# A helical minibinder against GrpE

The surface this binder covers on protein GrpE from Nitrososphaerota is mostly helical: a stretch of aromatic and aliphatic side chains bordered by polar and charged ones. An 81-residue minibinder lays two helices across it. All structures and binding effects described here are predicted, and none is measured.

Target sequence: MDFLKIYDDFIRARVVFSENKINTEGLDSILKNMDSLLKKYDVAPIDALGEIFDPNLHEAISVVIDPDLDDNTIIKEIRKGYISQKRVIRPTLVEISKKG

Starting binder: SKEERKIIKDIIELLQIIAPQLGNLVKEYPGEITVLRLIEKVKAFAERVLERAKKNGDKEAQKKLREIIKTLEELIEEQKS

Backbone model:
Amino acid sequence: MDFLKIYDDFIRARVVFSENKINTEGLDSILKNMDSLLKKYDVAPIDALGEIFDPNLHEAISVVIDPDLDDNTIIKEIRKGYISQKRVIRPTLVEISKKG
Amino acid sequence: SKEERKIIKDIIELLQIIAPQLGNLVKEYPGEITVLRLIEKVKAFAERVLERAKKNGDKEAQKKLREIIKTLEELIEEQKS
Repeated sequence: MDFLKIYDDFIRARVVFSENKINTEGLDSILKNMDSLLKKYDVAPIDALGEIFDPNLHEAISVVIDPDLDDNTIIKEIRKGYISQKRVIRPTLVEISKKG
Repeated sequence: SKEERKIIKDIIELLQIIAPQLGNLVKEYPGEITVLRLIEKVKAFAERVLERAKKNGDKEAQKKLREIIKTLEELIEEQKS
């Protein structure tokens, strides 16, 4: 659903405001209202950082060679995914590690 | 479908709350390009929801969405000035 794309846009705008030291209270208030809609439909984020890649939850879009990590360790979240009642709405886009 | 009409109704209620909040951002940050881009994206989203409301034959939703879109258009023009 395109709503999550709009939600992402507001998250990114908040980051821009924060990086430029602009007050984010207006954006936070809007995001809080958006969060209420997500909660109403039991939409929860798929937190992936530090987990082992699971193709049911995640989509890997890049690979970094790191011999100190287990294969398929998620080292970065590119775009947060969402799940509702055990159904994946969209996977979390991730960067994974390989030993090489 | 009945579930889609409920979702559209909830989206409209959210947009009715967010549109004045975007108006406050326009007043606080006149000419800020990030605010302009957000309003444009919300308008595009509202237009897509309007198309869904048309396919469902939901005339009340269509009326509310057209009003929201008009408000967003006015905010876009205000931010550009």

Each candidate mutates the working design, the best binder so far, and is compared with it. Mutated positions always belong to the binder.

## K to L at position 2, F to Y at position 45

Loop residue K2 has no steady contact, while F45, in the second helix, rests on target D2, F3 and I6. We'd expect this variant to bind more strongly than the start, and it becomes the working design. Y45 keeps the same partners and L2 finds none, so the contacts leave the gain unexplained.

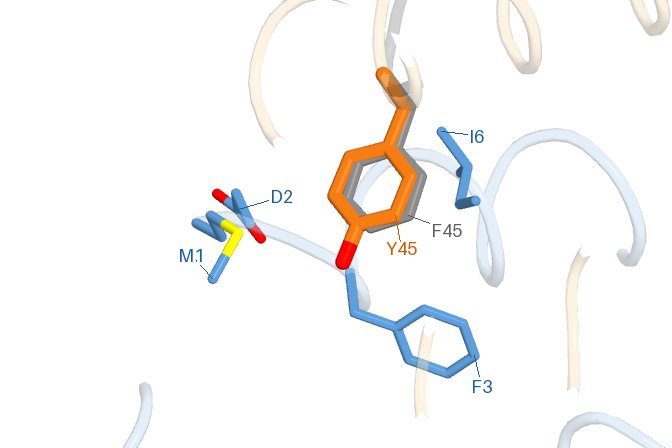
F to Y at position 45 beside target M1, D2, F3 and I6, with the old side chain gray, the new orange and the target blue. The close-ups each come from a single predicted structure, whose polar contacts are dashed; some don't hold up in repeat predictions, and the text doesn't count them.

## I to V at position 8

I8, in the first helix, makes no lasting contact with GrpE. Shortening it appears inconsequential for predicted binding, and isoleucine stays. Valine is equally uninvolved, which probably explains the tolerance.

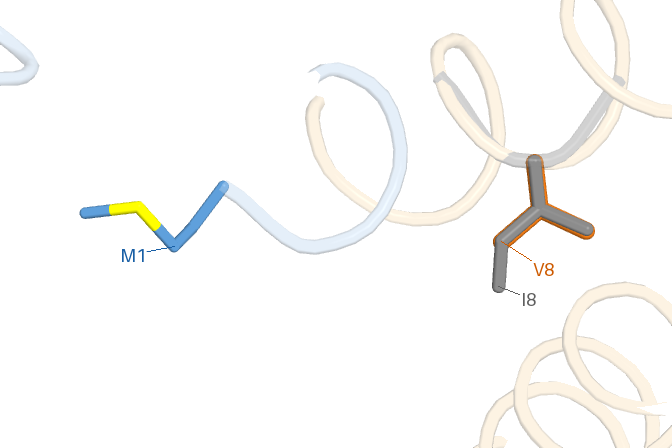
I to V at position 8, with target M1.

## K to W at position 6

K6, in the opening loop, only grazes target Y41. Tryptophan here seems favorable to predicted binding and joins the working design. It lies against target M1, F3, L37, L38 and Y41, and its broad ring probably covers nonpolar surface that lysine left open. Binder L2 and E3 also gain contacts, although I7 stops packing on target Y41.

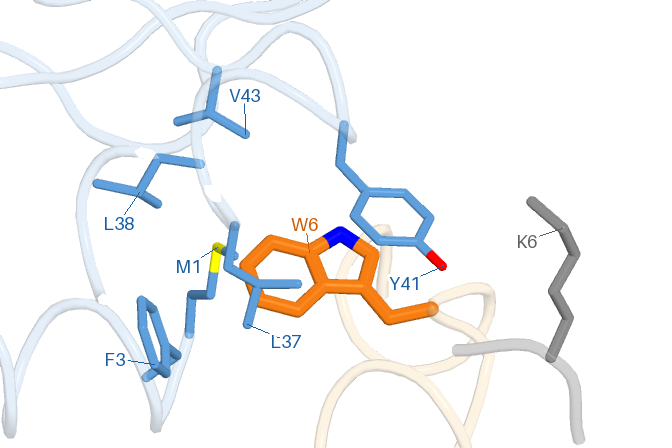
K to W at position 6, old binder laid onto the new pose, with target M1, F3, L37, L38, Y41 and V43.

## Q to M at position 21, Y to F at position 45

Q21, in the first helix, hydrogen-bonds to target S29 and N33 and touches I30. Y45 covers target D2, F3 and I6. We'd expect binding on par with the working design, which stands. M21 packs against target S29 and I30, perhaps offsetting the lost hydrogen bonds, while F45 retains F3 and I6.

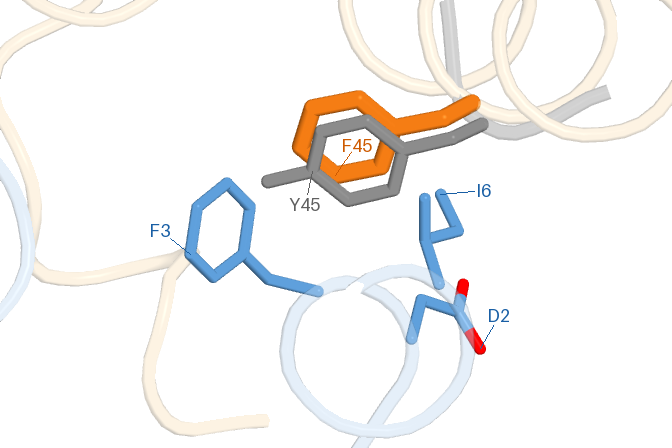
Y to F at position 45, with target D2, F3 and I6.

## V to A at position 42, Y to F at position 45

In the second helix, V42 meets target F10, and Y45 meets D2, F3 and I6. The pair appears inconsequential for modelled binding and is set aside. A42 loses target F10 and F45 loses I6, suggesting that this patch tolerates somewhat looser packing.

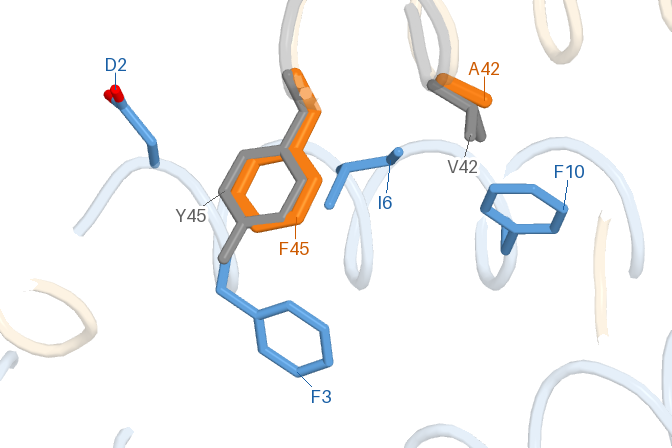
V to A at position 42 and Y to F at position 45, with target D2, F3, I6 and F10.

## W to K at position 6, Y to F at position 45, R to E at position 48

W6 fills the patch around target F3 and Y41, Y45 lies on D2, F3 and I6, and nearby R48 forms a salt bridge with D2. Together the mutations seem unfavorable to predicted binding and are dropped. F45 keeps its partners, but K6 gives up the tryptophan's packing and E48 cannot pair with an aspartate. Either loss could contribute.

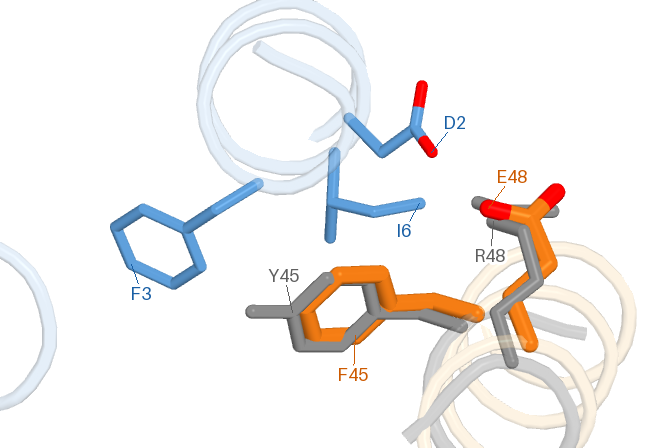
Y to F at position 45 and R to E at position 48, with target D2, F3 and I6.

## R to K at position 5, E to L at position 32

Both sit in loops, R5 near the like-charged target R87 and E32 just brushing target F17. We'd expect binding to match the working design, which is retained. K5 skims target Y41 and L32 packs on F17, while binder K41 loses its salt bridge to target D9. These small shifts may cancel.

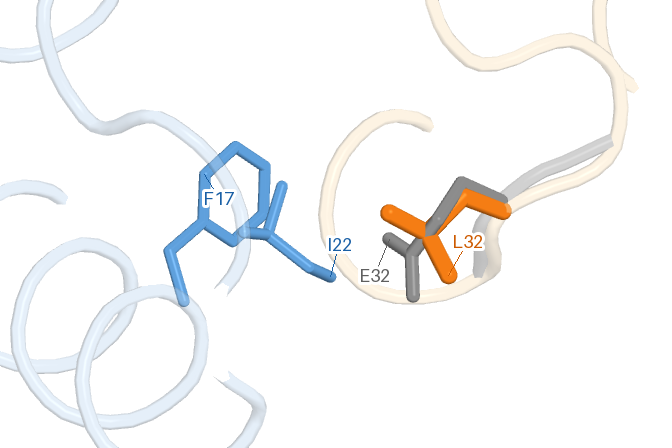
E to L at position 32, with target F17 and I22.

## D to E at position 10, L to E at position 14, Y to E at position 45

In the first helix, D10 forms a salt bridge with target K40 and a hydrogen bond with Y41, and L14 nestles among F3, N33, M34 and L37. Y45 covers target D2, F3 and I6. The combination appears severely detrimental to predicted binding and is discarded. No reliable bound structure emerges, so the new contacts are unknown. Burying carboxylates against nonpolar side chains is a plausible cause, though no single mutation can be blamed.

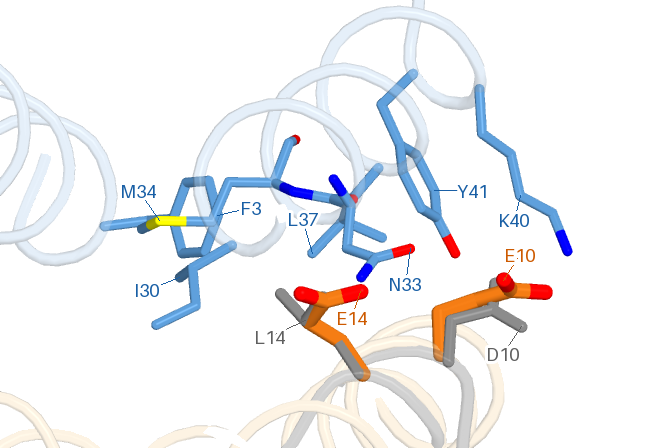
D to E at position 10 and L to E at position 14, laid onto the earlier pose, with target F3, I30, N33, M34, L37, K40 and Y41.

## W to K at position 6, Y to F at positions 29 and 45

W6 and Y45 share target F3 among their partners. Y29, in the loop between the helices, touches target F17 and I22 and hydrogen-bonds to the N23 backbone. The set seems unfavorable to computed binding and is not kept. Both phenylalanines preserve their packing, though the N23 bond disappears, and K6 sits near the like-charged target K40. Given the earlier gain from tryptophan alone, its removal is the likeliest cause.

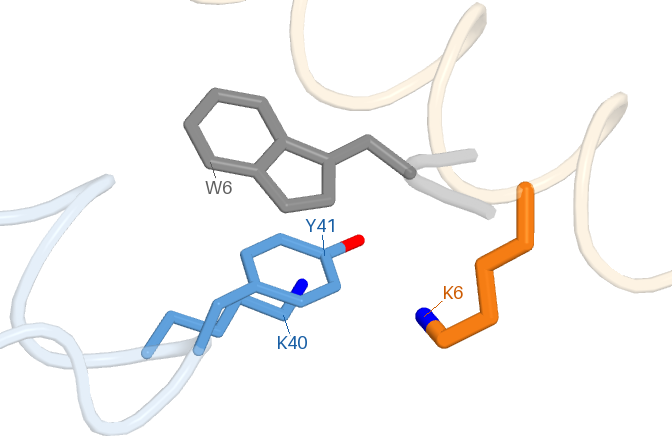
W to K at position 6, old binder laid onto the new pose, with target K40 and Y41.

## Q to K at position 21, E to D at position 32

Q21 engages target S29, I30 and N33, while E32 hardly reaches F17. We'd expect comparable binding, so the working design stands. Lysine reproduces the glutamine's hydrogen bonds and packing, and D32 remains marginal, which may explain the similarity.

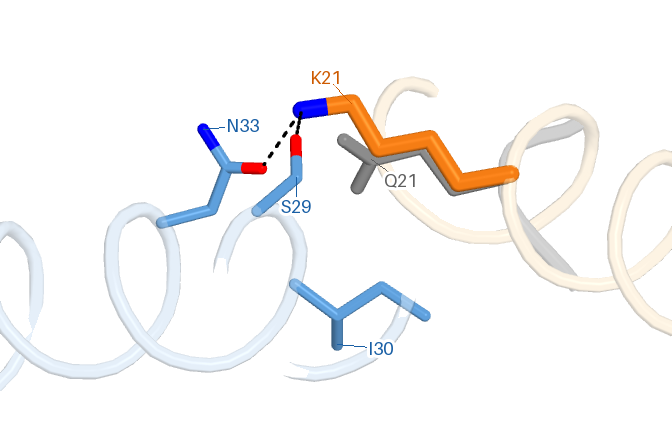
Q to K at position 21, with target S29, I30 and N33.

## E to D at position 3, Q to L at position 21, Y to S at position 29

Loop residue E3 touches target M1, D2 and F3, hydrogen-bonding to the backbone of the last two. Q21 bonds to target S29 and N33, and Y29 covers F17 and I22. The trio appears inconsequential for predicted binding and is left out. D3 keeps the backbone bonds, L21 packs on target S29 and I30, and S29 of the binder loses nearly all contact. New packing by binder L2, I17 and L25 may compensate.

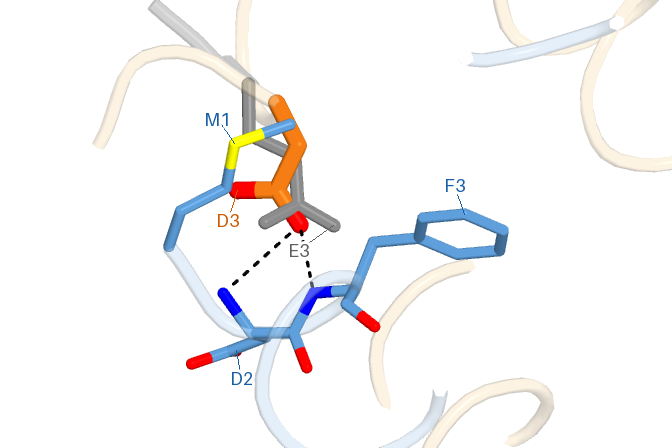
E to D at position 3, with target M1, D2 and F3.

## I to L at position 7, Y to N at position 29

Loop residue I7 hydrogen-bonds through its backbone to target Y41, and Y29 contacts F17, I22 and N23. These mutations seem neutral for modelled binding and are not adopted. L7 keeps the backbone bond, while N29 retains only target F17, suggesting that the ring is dispensable.

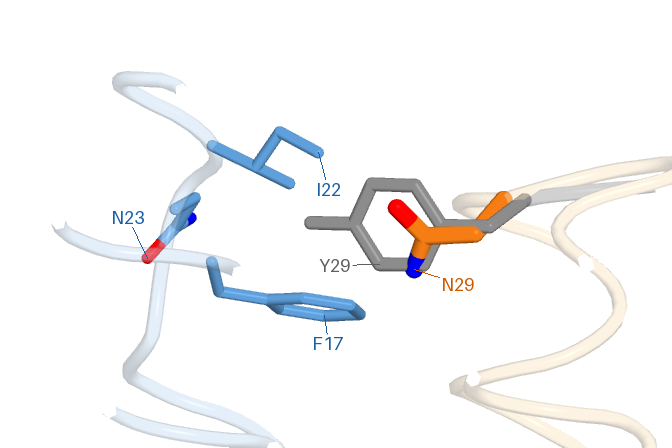
Y to N at position 29, with target F17, I22 and N23.

## E to N at position 32

E32 lies at the fringe of target F17. We'd expect the asparagine variant to bind much like the working design, which stays. N32 is just as peripheral, so charge here probably matters little.

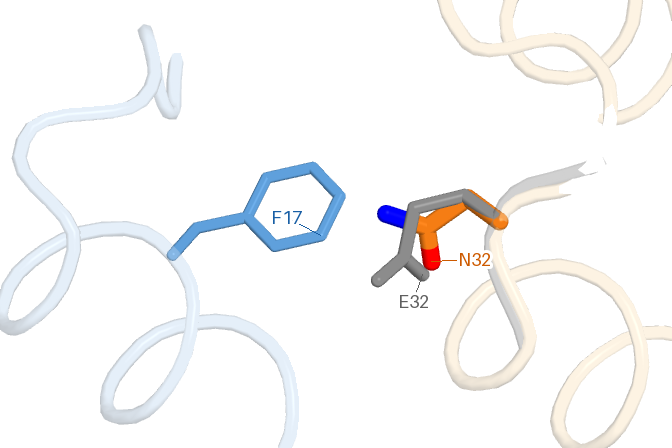
E to N at position 32, with target F17.

## I to H at position 7, I to Y at position 17, L to M at position 25

I7 makes its backbone bond to target Y41. Along the first helix, I17 scarcely meets target N33 and L25 rests on G26. The combination appears beneficial to predicted binding and becomes the working design. H7 keeps the bond, M25 adds target L27, and Y17 spreads over S29, I30 and N33, hydrogen-bonding to S29 as binder Q21 loses its bonds. Broader coverage of this target helix plausibly helps, but no mutation is tested alone.

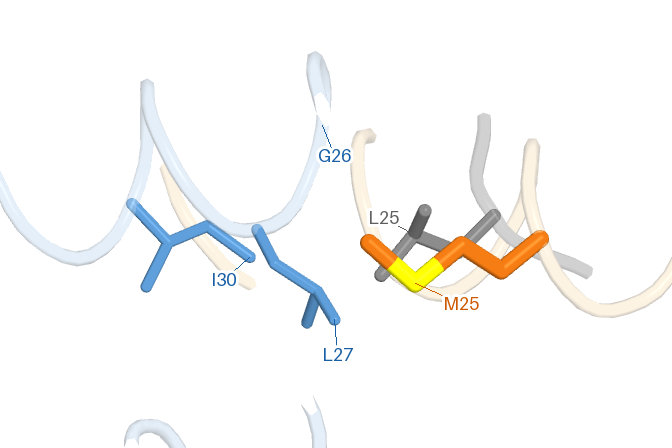
L to M at position 25, with target G26, L27 and I30.

## K to R at position 41

Binder K41, in the second helix, leans on target D9. Arginine seems inconsequential for computed binding, and lysine remains. R41 forms a salt bridge with target D9 but approaches the positive R12, so attraction and repulsion may balance.

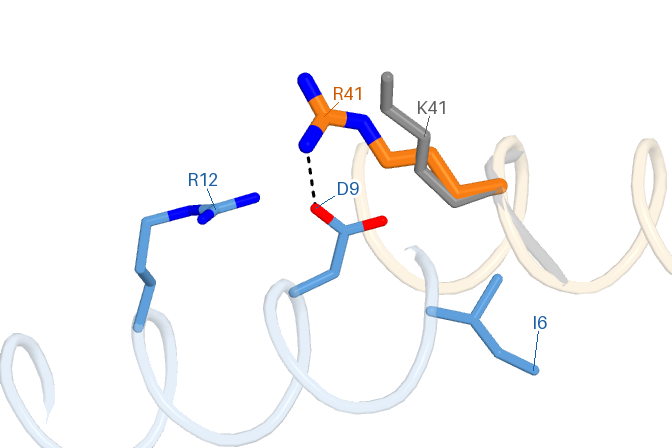
K to R at position 41, with target I6, D9 and R12.

## Y to N at position 29

Y29 now packs on target F17 and I22 without a hydrogen bond. We'd expect binding on par with the working design, which keeps tyrosine. N29 only brushes both residues, again suggesting that this loop contributes little.

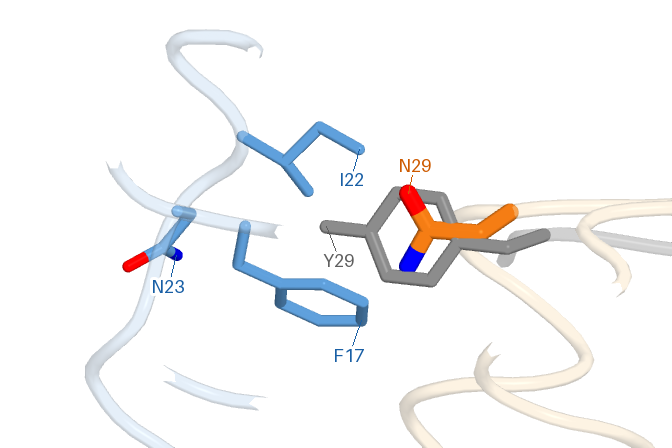
Y to N at position 29, with target F17, I22 and N23.

## E to N at position 32, alongside Y17 and M25

E32 still makes only glancing contact with target F17. The mutation appears inconsequential for predicted binding and is not retained. N32 skims target F17 and I22, probably too lightly to matter.

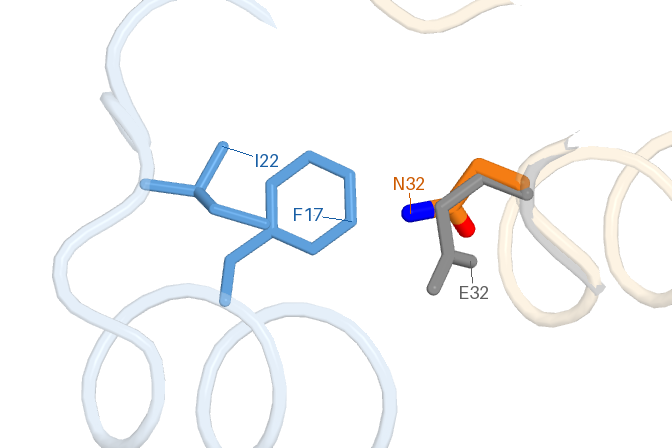
E to N at position 32, with target F17 and I22.

## Q to A at position 21

Q21 now touches only target I30. Alanine seems to leave modelled binding about the same, and glutamine stays. A21 still reaches target I30, so the longer side chain probably adds little.

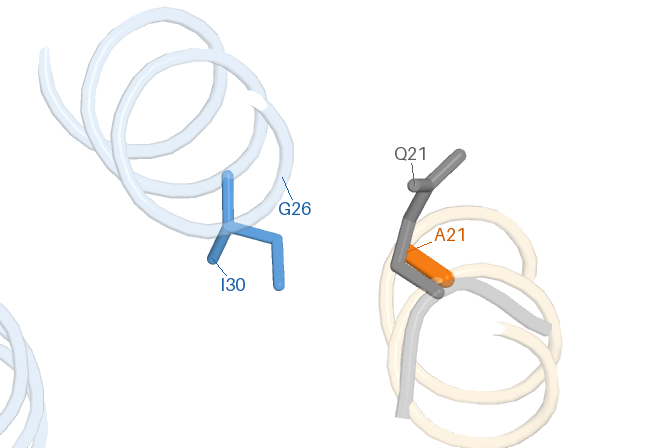
Q to A at position 21, with target G26 and I30.

## What GrpE asks of a binder

The best design carries L2, W6, H7, Y17, M25 and Y45. It has a confidently modelled interface and is predicted to bind far better than the start.

Final binder: SLEERWHIKDIIELLQYIAPQLGNMVKEYPGEITVLRLIEKVKAYAERVLERAKKNGDKEAQKKLREIIKTLEELIEEQKS

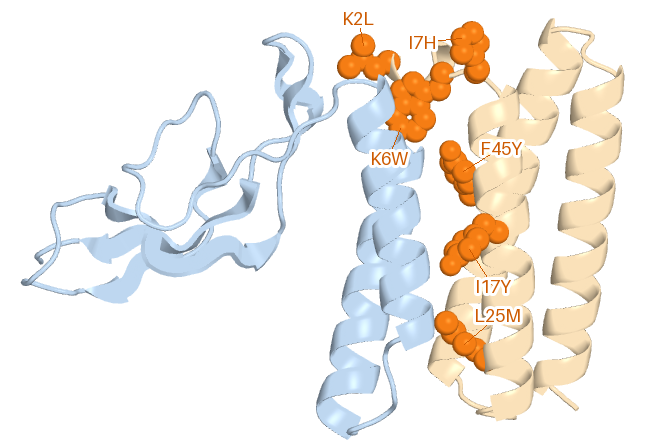
The final complex, with the target pale blue, the binder pale orange and side chains that differ from the start as orange spheres.

The predictions most clearly favor a large aromatic at binder position 6, where tryptophan covers target M1, F3, L37, L38 and Y41. They also favor keeping nonpolar L14 and a ring at position 45 against target F3, and support Y17 and M25 along target G26 to N33, though only as a group with H7.

Binder D10 and R48 complement target K40 and D2, while L22, T34 and L38 cover the region around target F10, A13 and F17, but none is tested in isolation. Positions 21, 29 and 32 accept varied side chains with little predicted effect. The changes to avoid are lysine at position 6 and, judging from combined mutations, glutamate at positions 14, 45 and 48, where it would face nonpolar surface or another acid.